A patch of protein surface that mixes hydrophobic side chains, charges and exposed backbone poses an awkward chemical problem. A binder has to cover the greasy parts without leaving the polar groups beside them stripped of water and unpartnered. The site here, on aspartate 1-decarboxylase from the PVC group of bacteria, was such a patch, and the binder was a nanobody.

Target sequence: MLRIQLKSKIHRATVTDSNIHYEGSITIPEDLMEAADIWNGEKVLVTSVTSGNRLETYVIPAPRGSGQIIVNGAAAHLINQGQIVTIMAFGLSDQPITPKRLLMNERNEIVNTTVV

Starting nanobody: QVQLVESGGGSVQAGGSLRLSCAASGNASSLNLMGWFRQGPGKEREGVASIIIEYNIAYYTDSVKGRFTISQDNAKNTIYLQMNSLKPEDTAMYFCAGTSSHVFGPHDAETMDYWGRGTQVTVSS

Predicted complex (target, then binder):
């Protein structure tokens, strides 16, 4: 039986910009996507520690090393610039997944790479 | 135990370049982050650049961004700091540092487990 399981978690990222006029998405730097094992176009759940709002969207890349986390489209009404978010991706597997978990600082730099 | 040995320091005129190397030995494969710190005359030690070994992700302090590049050669357990467009303000003792912890501050000296002895960089005007 396949189970939906946490595969990726970017914890306490800071939203650096938001734009209601762009197509719905969340923009994440390519280097962070690779460390968290998230593909371009992958579905994610975004939850705001700041507001308590939550949304589902897909990921598009920002330049490597940019530190940009951008909430685009209608989602920007719920989660916008300055908010602290958790970004999660889920996988389907009949085996337990060991998720990639990253903790961020306020500059969107990785400060904890614990996989458990 | 991990030992860190820096090399490549020296004197150069403003606008010049230098390349620092830091070779890790002992249990070097345990390192999760390595980086460079510097201490100038009358100043506290400050972070310069760091690299997360597994992901090859580099972080830079603002004063060196665009001029310095950190890189790694995993086969040699070595990191490098390419320093371009050097300024007199870059004059400092440069230290290699690293940690085997999964919890670190990329620019935070207190989170580093291992330190080299340092190599002097002097930039004359």
């Amino acid at each position: 039986m396949l189970r939906i399981q946490l595969k990726s978690k970017i914890h306490r990222a800071t939203v650096t910009d938001s734009n209601i006029h762009y197509e719905g998405s969340i923009t994440i730097p390519e280097d962070l996507m690779e460390a968290a094992d998230i593909w371009n176009g992958e579905k994610v759940l975004v939850t705001s520690v700041t507001s308590g709002n939550r949304l589902e969207t897909y990921v598009i890349p920002a330049p490597r090393g940019s530190g940009q986390i951008i909430v685009n489209g209608a989602a920007a009404h719920l989660i916008n610039q300055g908010q602290i978010v958790t970004i999660m991706a889920f996988g389907l597997s009949d085996q337990p997944i060991t998720p990639k978990r990253l903790l961020m600082n306020e500059r969107n730099e990785i400060v904890n790479t614990t996989v458990v | 135990q991990v030992q860190l040995v820096e090399s490549g320091g020296g004197s150069v005129q403003a606008g010049g370049s230098l390349r620092l190397s830091c070779a890790a030995s002992g249990n070097a494969s345990s390192l999760n982050l390595m980086g460079w710190f510097r201490q100038g005359p009358g100043k506290e030690r400050e972070g310069v650049a760091s690299i997360i070994i597994e992901y090859n992700i580099a972080y830079y302090t603002d004063s060196v961004k665009g001029r310095f590049t950190i890189s790694q050669d995993n086969a040699k357990n070595t990191i490098y700091l390419q320093m371009n467009s050097l300024k007199p303000e870059d004059t400092a003792m440069y230290f290699c540092a690293g940690t085997s912890s999964h919890v670190f501050g990329p620019h935070d000296a207190e989170t580093m487990d291992y330190w080299g002895r340092g190599t002097q960089v002097t930039v004359s005007s």

Every structure and change in binding described here was computed, not measured. Residues are numbered sequentially along each chain, not by an antibody scheme. Each variant was built on the current lead, initially the starting nanobody.

Y55R replaced a CDR2 tyrosine that rested against the target's A35 and T113. The variant was predicted to be a far worse binder than the current lead. No reliable pose emerged, but a charged side chain was probably a poor match for this largely nonpolar spot.

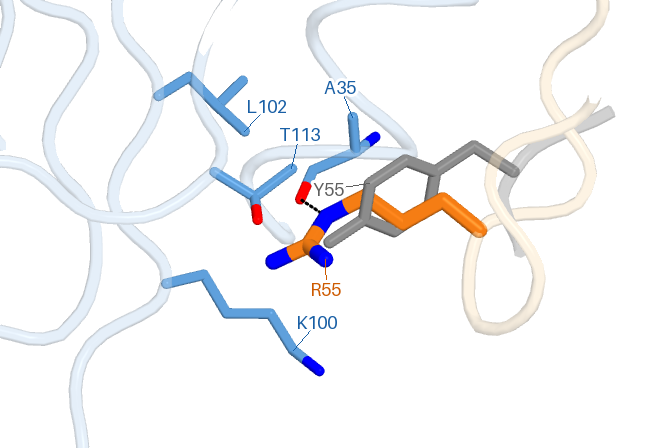
Y55R near target A35, K100, L102 and T113, with the old side chain gray, the new one orange and target residues blue. In every panel, a dashed line is a polar contact in that particular model; the text counts only contacts that most of the models share.

E54R and F104Y came together. In CDR2, E54 formed a salt bridge with target K100, while in CDR3, F104 lay against target V111 and shared a backbone hydrogen bond with it. In the modelled complex, the variant bound far less favorably than the current lead. Its placement was uncertain. Arginine facing lysine could be repulsive, though E54R was never tested alone.

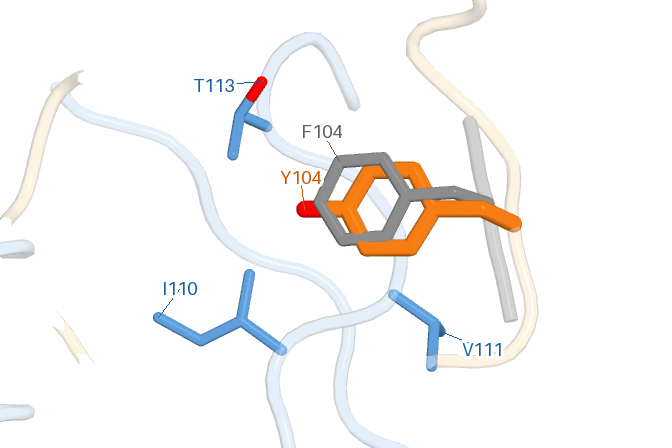
F104Y with target I110, V111 and T113.

Y59M and F104I changed two aromatics: CDR2's Y59, which leaned on target E109 and hydrogen-bonded to the backbone of I110, and the ring over target V111. Placed in the current lead, they shifted predicted binding sharply for the worse. The model found no convincing arrangement. Methionine cannot replace tyrosine's hydroxyl, but either mutation could have been responsible.

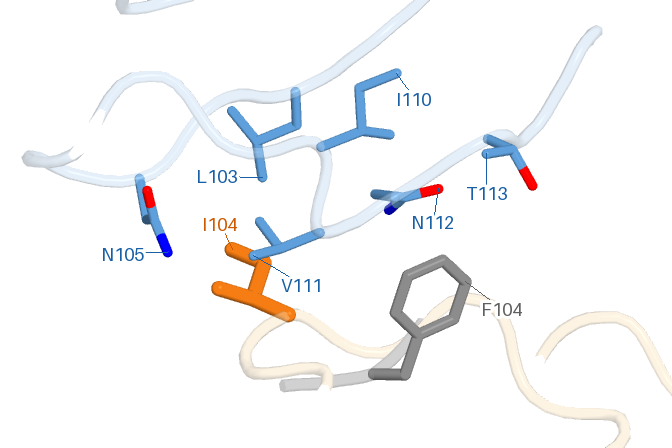
F104I, overlaid on the earlier design's pose, with target residues including I110, V111 and T113.

Y59S alone put serine in place of the tyrosine that met target E109 and I110. This was computed to be a much worse binder than the current lead. No dependable pose was found. Serine has a hydroxyl too, but presumably lacked the ring's reach and packing surface.

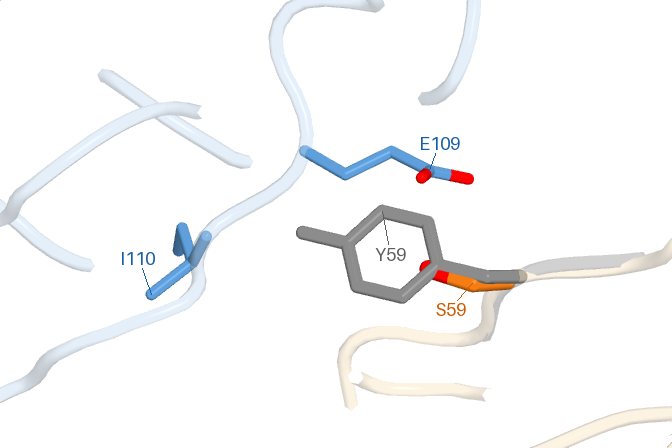
Y59S with target E109 and I110.

F104Y, now by itself, added a hydroxyl to the ring covering target V111. In the modelled complex, it bound less favorably than the current lead. Y104 kept both the packing and the backbone hydrogen bond, so the contacts did not explain the loss.

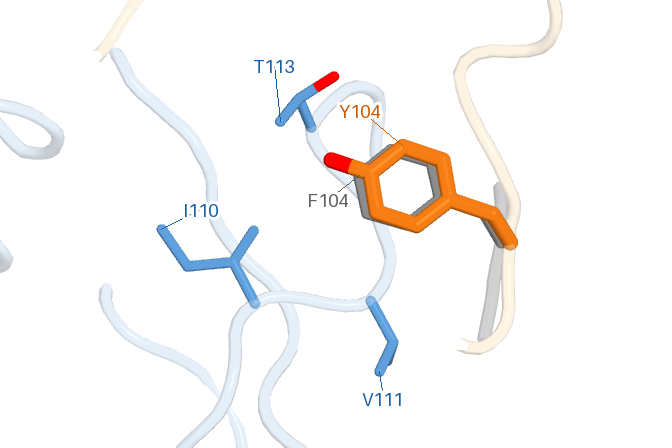
F104Y beside target I110, V111 and T113.

F104L and H107I made two CDR3 residues aliphatic, replacing the ring on target V111 and a histidine that hydrogen-bonded to target E109. Together they moved predicted binding strongly in the unfavorable direction. The variant had no trustworthy pose. Isoleucine's side chain cannot hydrogen-bond to glutamate, though that cost could not be separated from losing the ring.

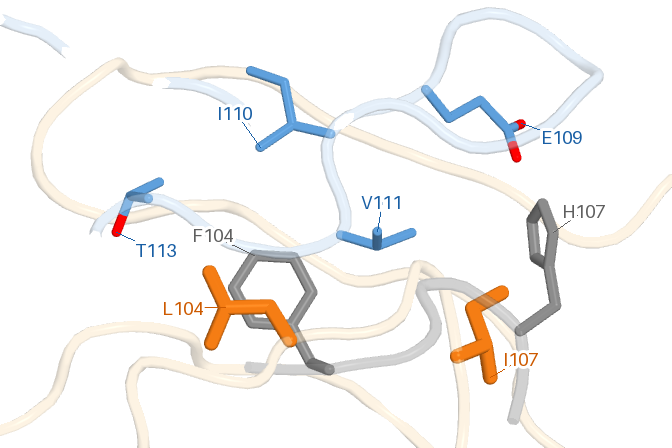
F104L and H107I with target E109, I110, V111 and T113.

I52G and Y59I altered CDR2 around target I110, which I52 packed against and whose backbone Y59 hydrogen-bonded to. The prediction was for a far weaker binder than the current lead. The model could not place it reliably, plausibly because glycine offers no side chain for packing and isoleucine no hydroxyl.

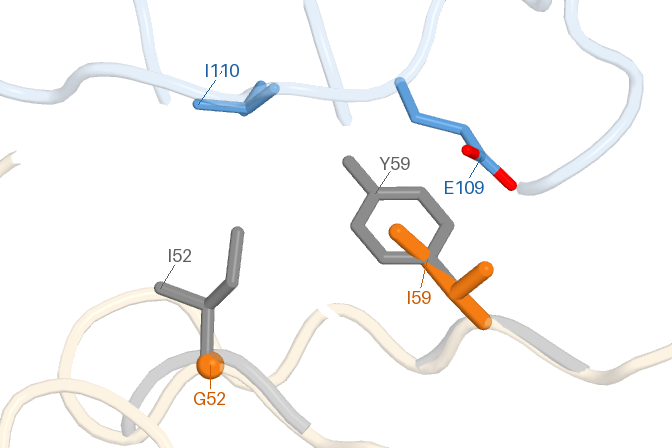
I52G and Y59I, overlaid on the earlier design's pose, with target E109 and I110.

Y55F removed the hydroxyl from the tyrosine against target A35 and T113. In the modelled complex, the variant bound more favorably, and it became the current lead. F55 still touched A35 but now met target L102 in place of T113. Alanine and leucine make a nonpolar surface, which probably suited a plain ring better than tyrosine or arginine.

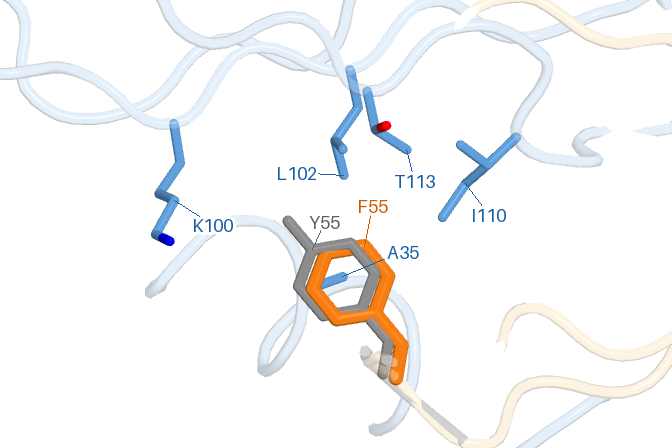
Y55F with target A35, K100, L102, I110 and T113.

F104W enlarged a residue that now covered target V111 and T113 while pairing with the V111 backbone. Placed in the current lead, it made predicted binding much less favorable. With no credible pose to inspect, the cause remained unclear.

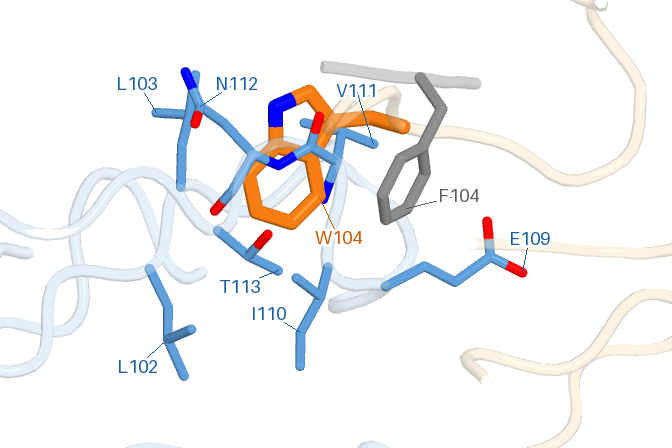
F104W, overlaid on the earlier design's pose, with target residues including I110, V111 and T113.

V103T introduced a hydroxyl at a CDR3 valine that only grazed target V111, N112 and T114. The variant was predicted to be about as good a binder as the current lead and was not kept. T103 gained a hydrogen bond to N112, which may simply have replaced equally good bonds to water.

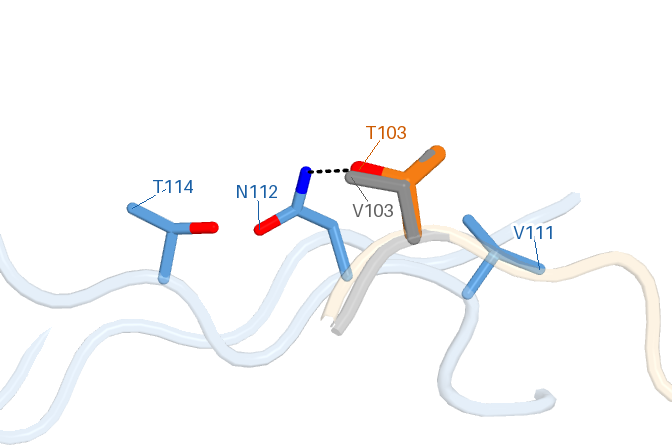
V103T with target V111, N112 and T114.

F55Y and V103F restored the hydroxyl on the ring against target A35 and L102, and enlarged the valine skimming target V111, N112 and T114. The modelled variant bound far less favorably than the current lead. Y55 kept A35 but lost L102, while F103 settled against N112. Undoing Y55F probably accounted for some of the drop, and the share due to V103F was unknown.

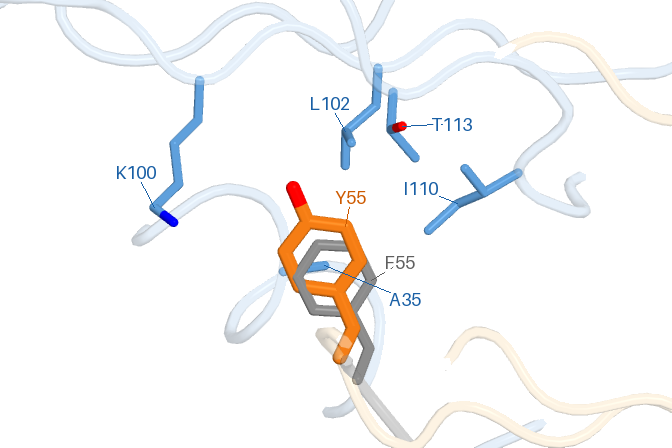
F55Y with target A35, K100, L102, I110 and T113.

V103R and H107R put two arginines into CDR3, where V103 brushed target V111, N112 and T114, and H107 now had only slight contact with target E109. The pair shifted predicted binding favorably, and both were carried into the current lead. R103 still made only glancing contact, but binder R107 formed a salt bridge with E109, and binder P106 also came to rest on that glutamate. The charge pair was a plausible source of the gain, despite the target's own R107 sitting nearby, although neither mutation was tried alone.

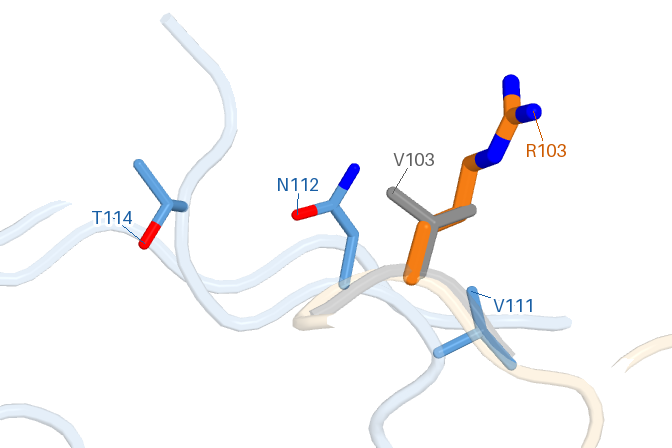
V103R with target V111, N112 and T114.

R107G removed the binder side chain that paired with target E109 and lay close to target R107. This variant was predicted to be a far worse binder than the current lead. G107 made no lasting contact, binder P106 came off E109, and a salt bridge between the nanobody's framework D62 and target R107 disappeared. The arginine thus seemed to support a small network worth more than any like-charge repulsion, though glycine may also have loosened the loop.

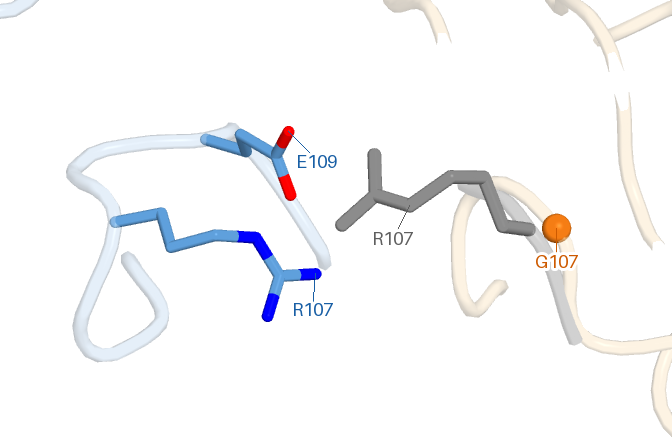
Binder mutation R107G with the target's R107 and E109.

I57V and Y59E trimmed a CDR2 isoleucine lying against target D31 and replaced the tyrosine at target E109 and I110. Modelled binding was much less favorable than for the current lead. No clear pose emerged. Glutamate would likely repel E109 and could not normally donate tyrosine's hydrogen bond, but the effect of I57V was not isolated.

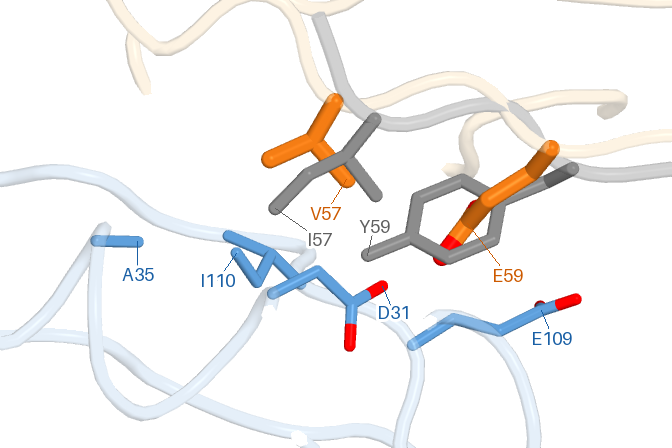
I57V and Y59E with target D31, A35, E109 and I110.

S100T and F104W changed a CDR3 serine with no persistent target contact and the phenylalanine on target V111 and T113. Together they shifted predicted binding favorably, making this variant the current lead. T100 likewise had no steady contact. W104 kept the packing and the V111 backbone pairing, and also lay against target I110 and hydrogen-bonded to its backbone, as a broad indole with an NH can. Yet F104W had fared badly earlier. T100, the arginines acquired since, or both may have shaped the loop to accommodate it.

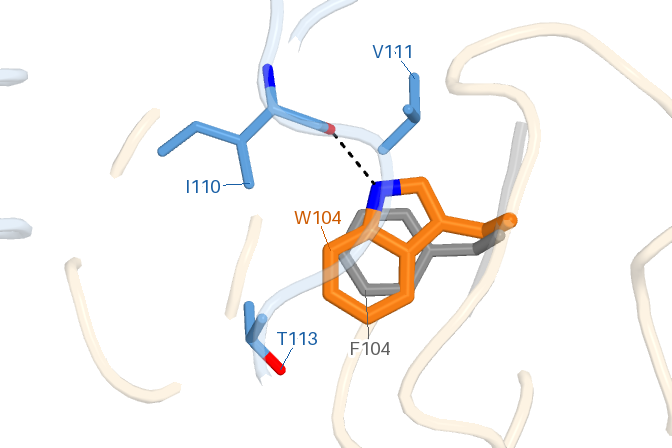
F104W with target I110, V111 and T113.

That variant was the best overall. It carried Y55F, S100T, V103R, F104W and H107R, had a confidently modelled interface, and was predicted to bind far better than the starting nanobody.

Final sequence: QVQLVESGGGSVQAGGSLRLSCAASGNASSLNLMGWFRQGPGKEREGVASIIIEFNIAYYTDSVKGRFTISQDNAKNTIYLQMNSLKPEDTAMYFCAGTTSHRWGPRDAETMDYWGRGTQVTVSS

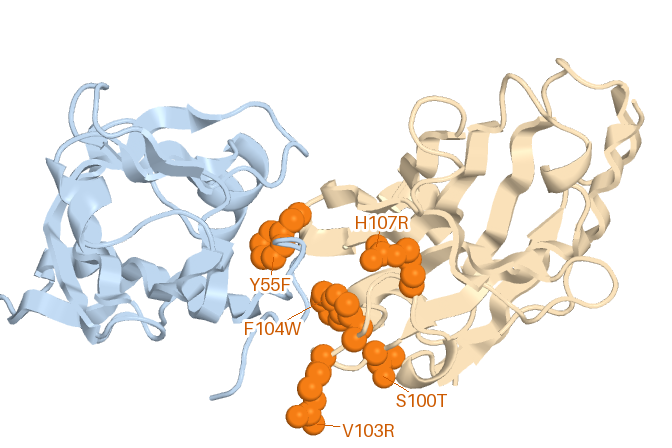
The final complex, with the target pale blue, the binder pale orange and side chains that differ from the start shown as orange spheres.

For this target, the predictions favored a binder that grips the stretch from E109 to T114 by both backbone and side chains. In CDR3, H102 and residue 104 paired with the backbones of target T113 and V111. Position 104 did best with phenylalanine or, only alongside the other CDR3 mutations, tryptophan. Tyrosine was worse there, and aliphatic replacements appeared only in poorly performing pairs. In CDR2, I52 covered target I110 and Y59 reached its backbone, and every variant lacking that tyrosine fell far behind.

Around this core, the predictions favored a nonpolar ring at binder position 55 against target A35 and L102, with I57 retained beside target D31. They also favored complementary charges: binder E54 with target K100, binder D62 with target R107, and binder R107 with target E109. Position 103 accepted polar side chains, though an added hydrogen bond there brought no clear gain. The changes to avoid, on this computed evidence, were a hydroxyl or positive charge at 55, losing the tyrosine at 59, and stripping the side chain from 107.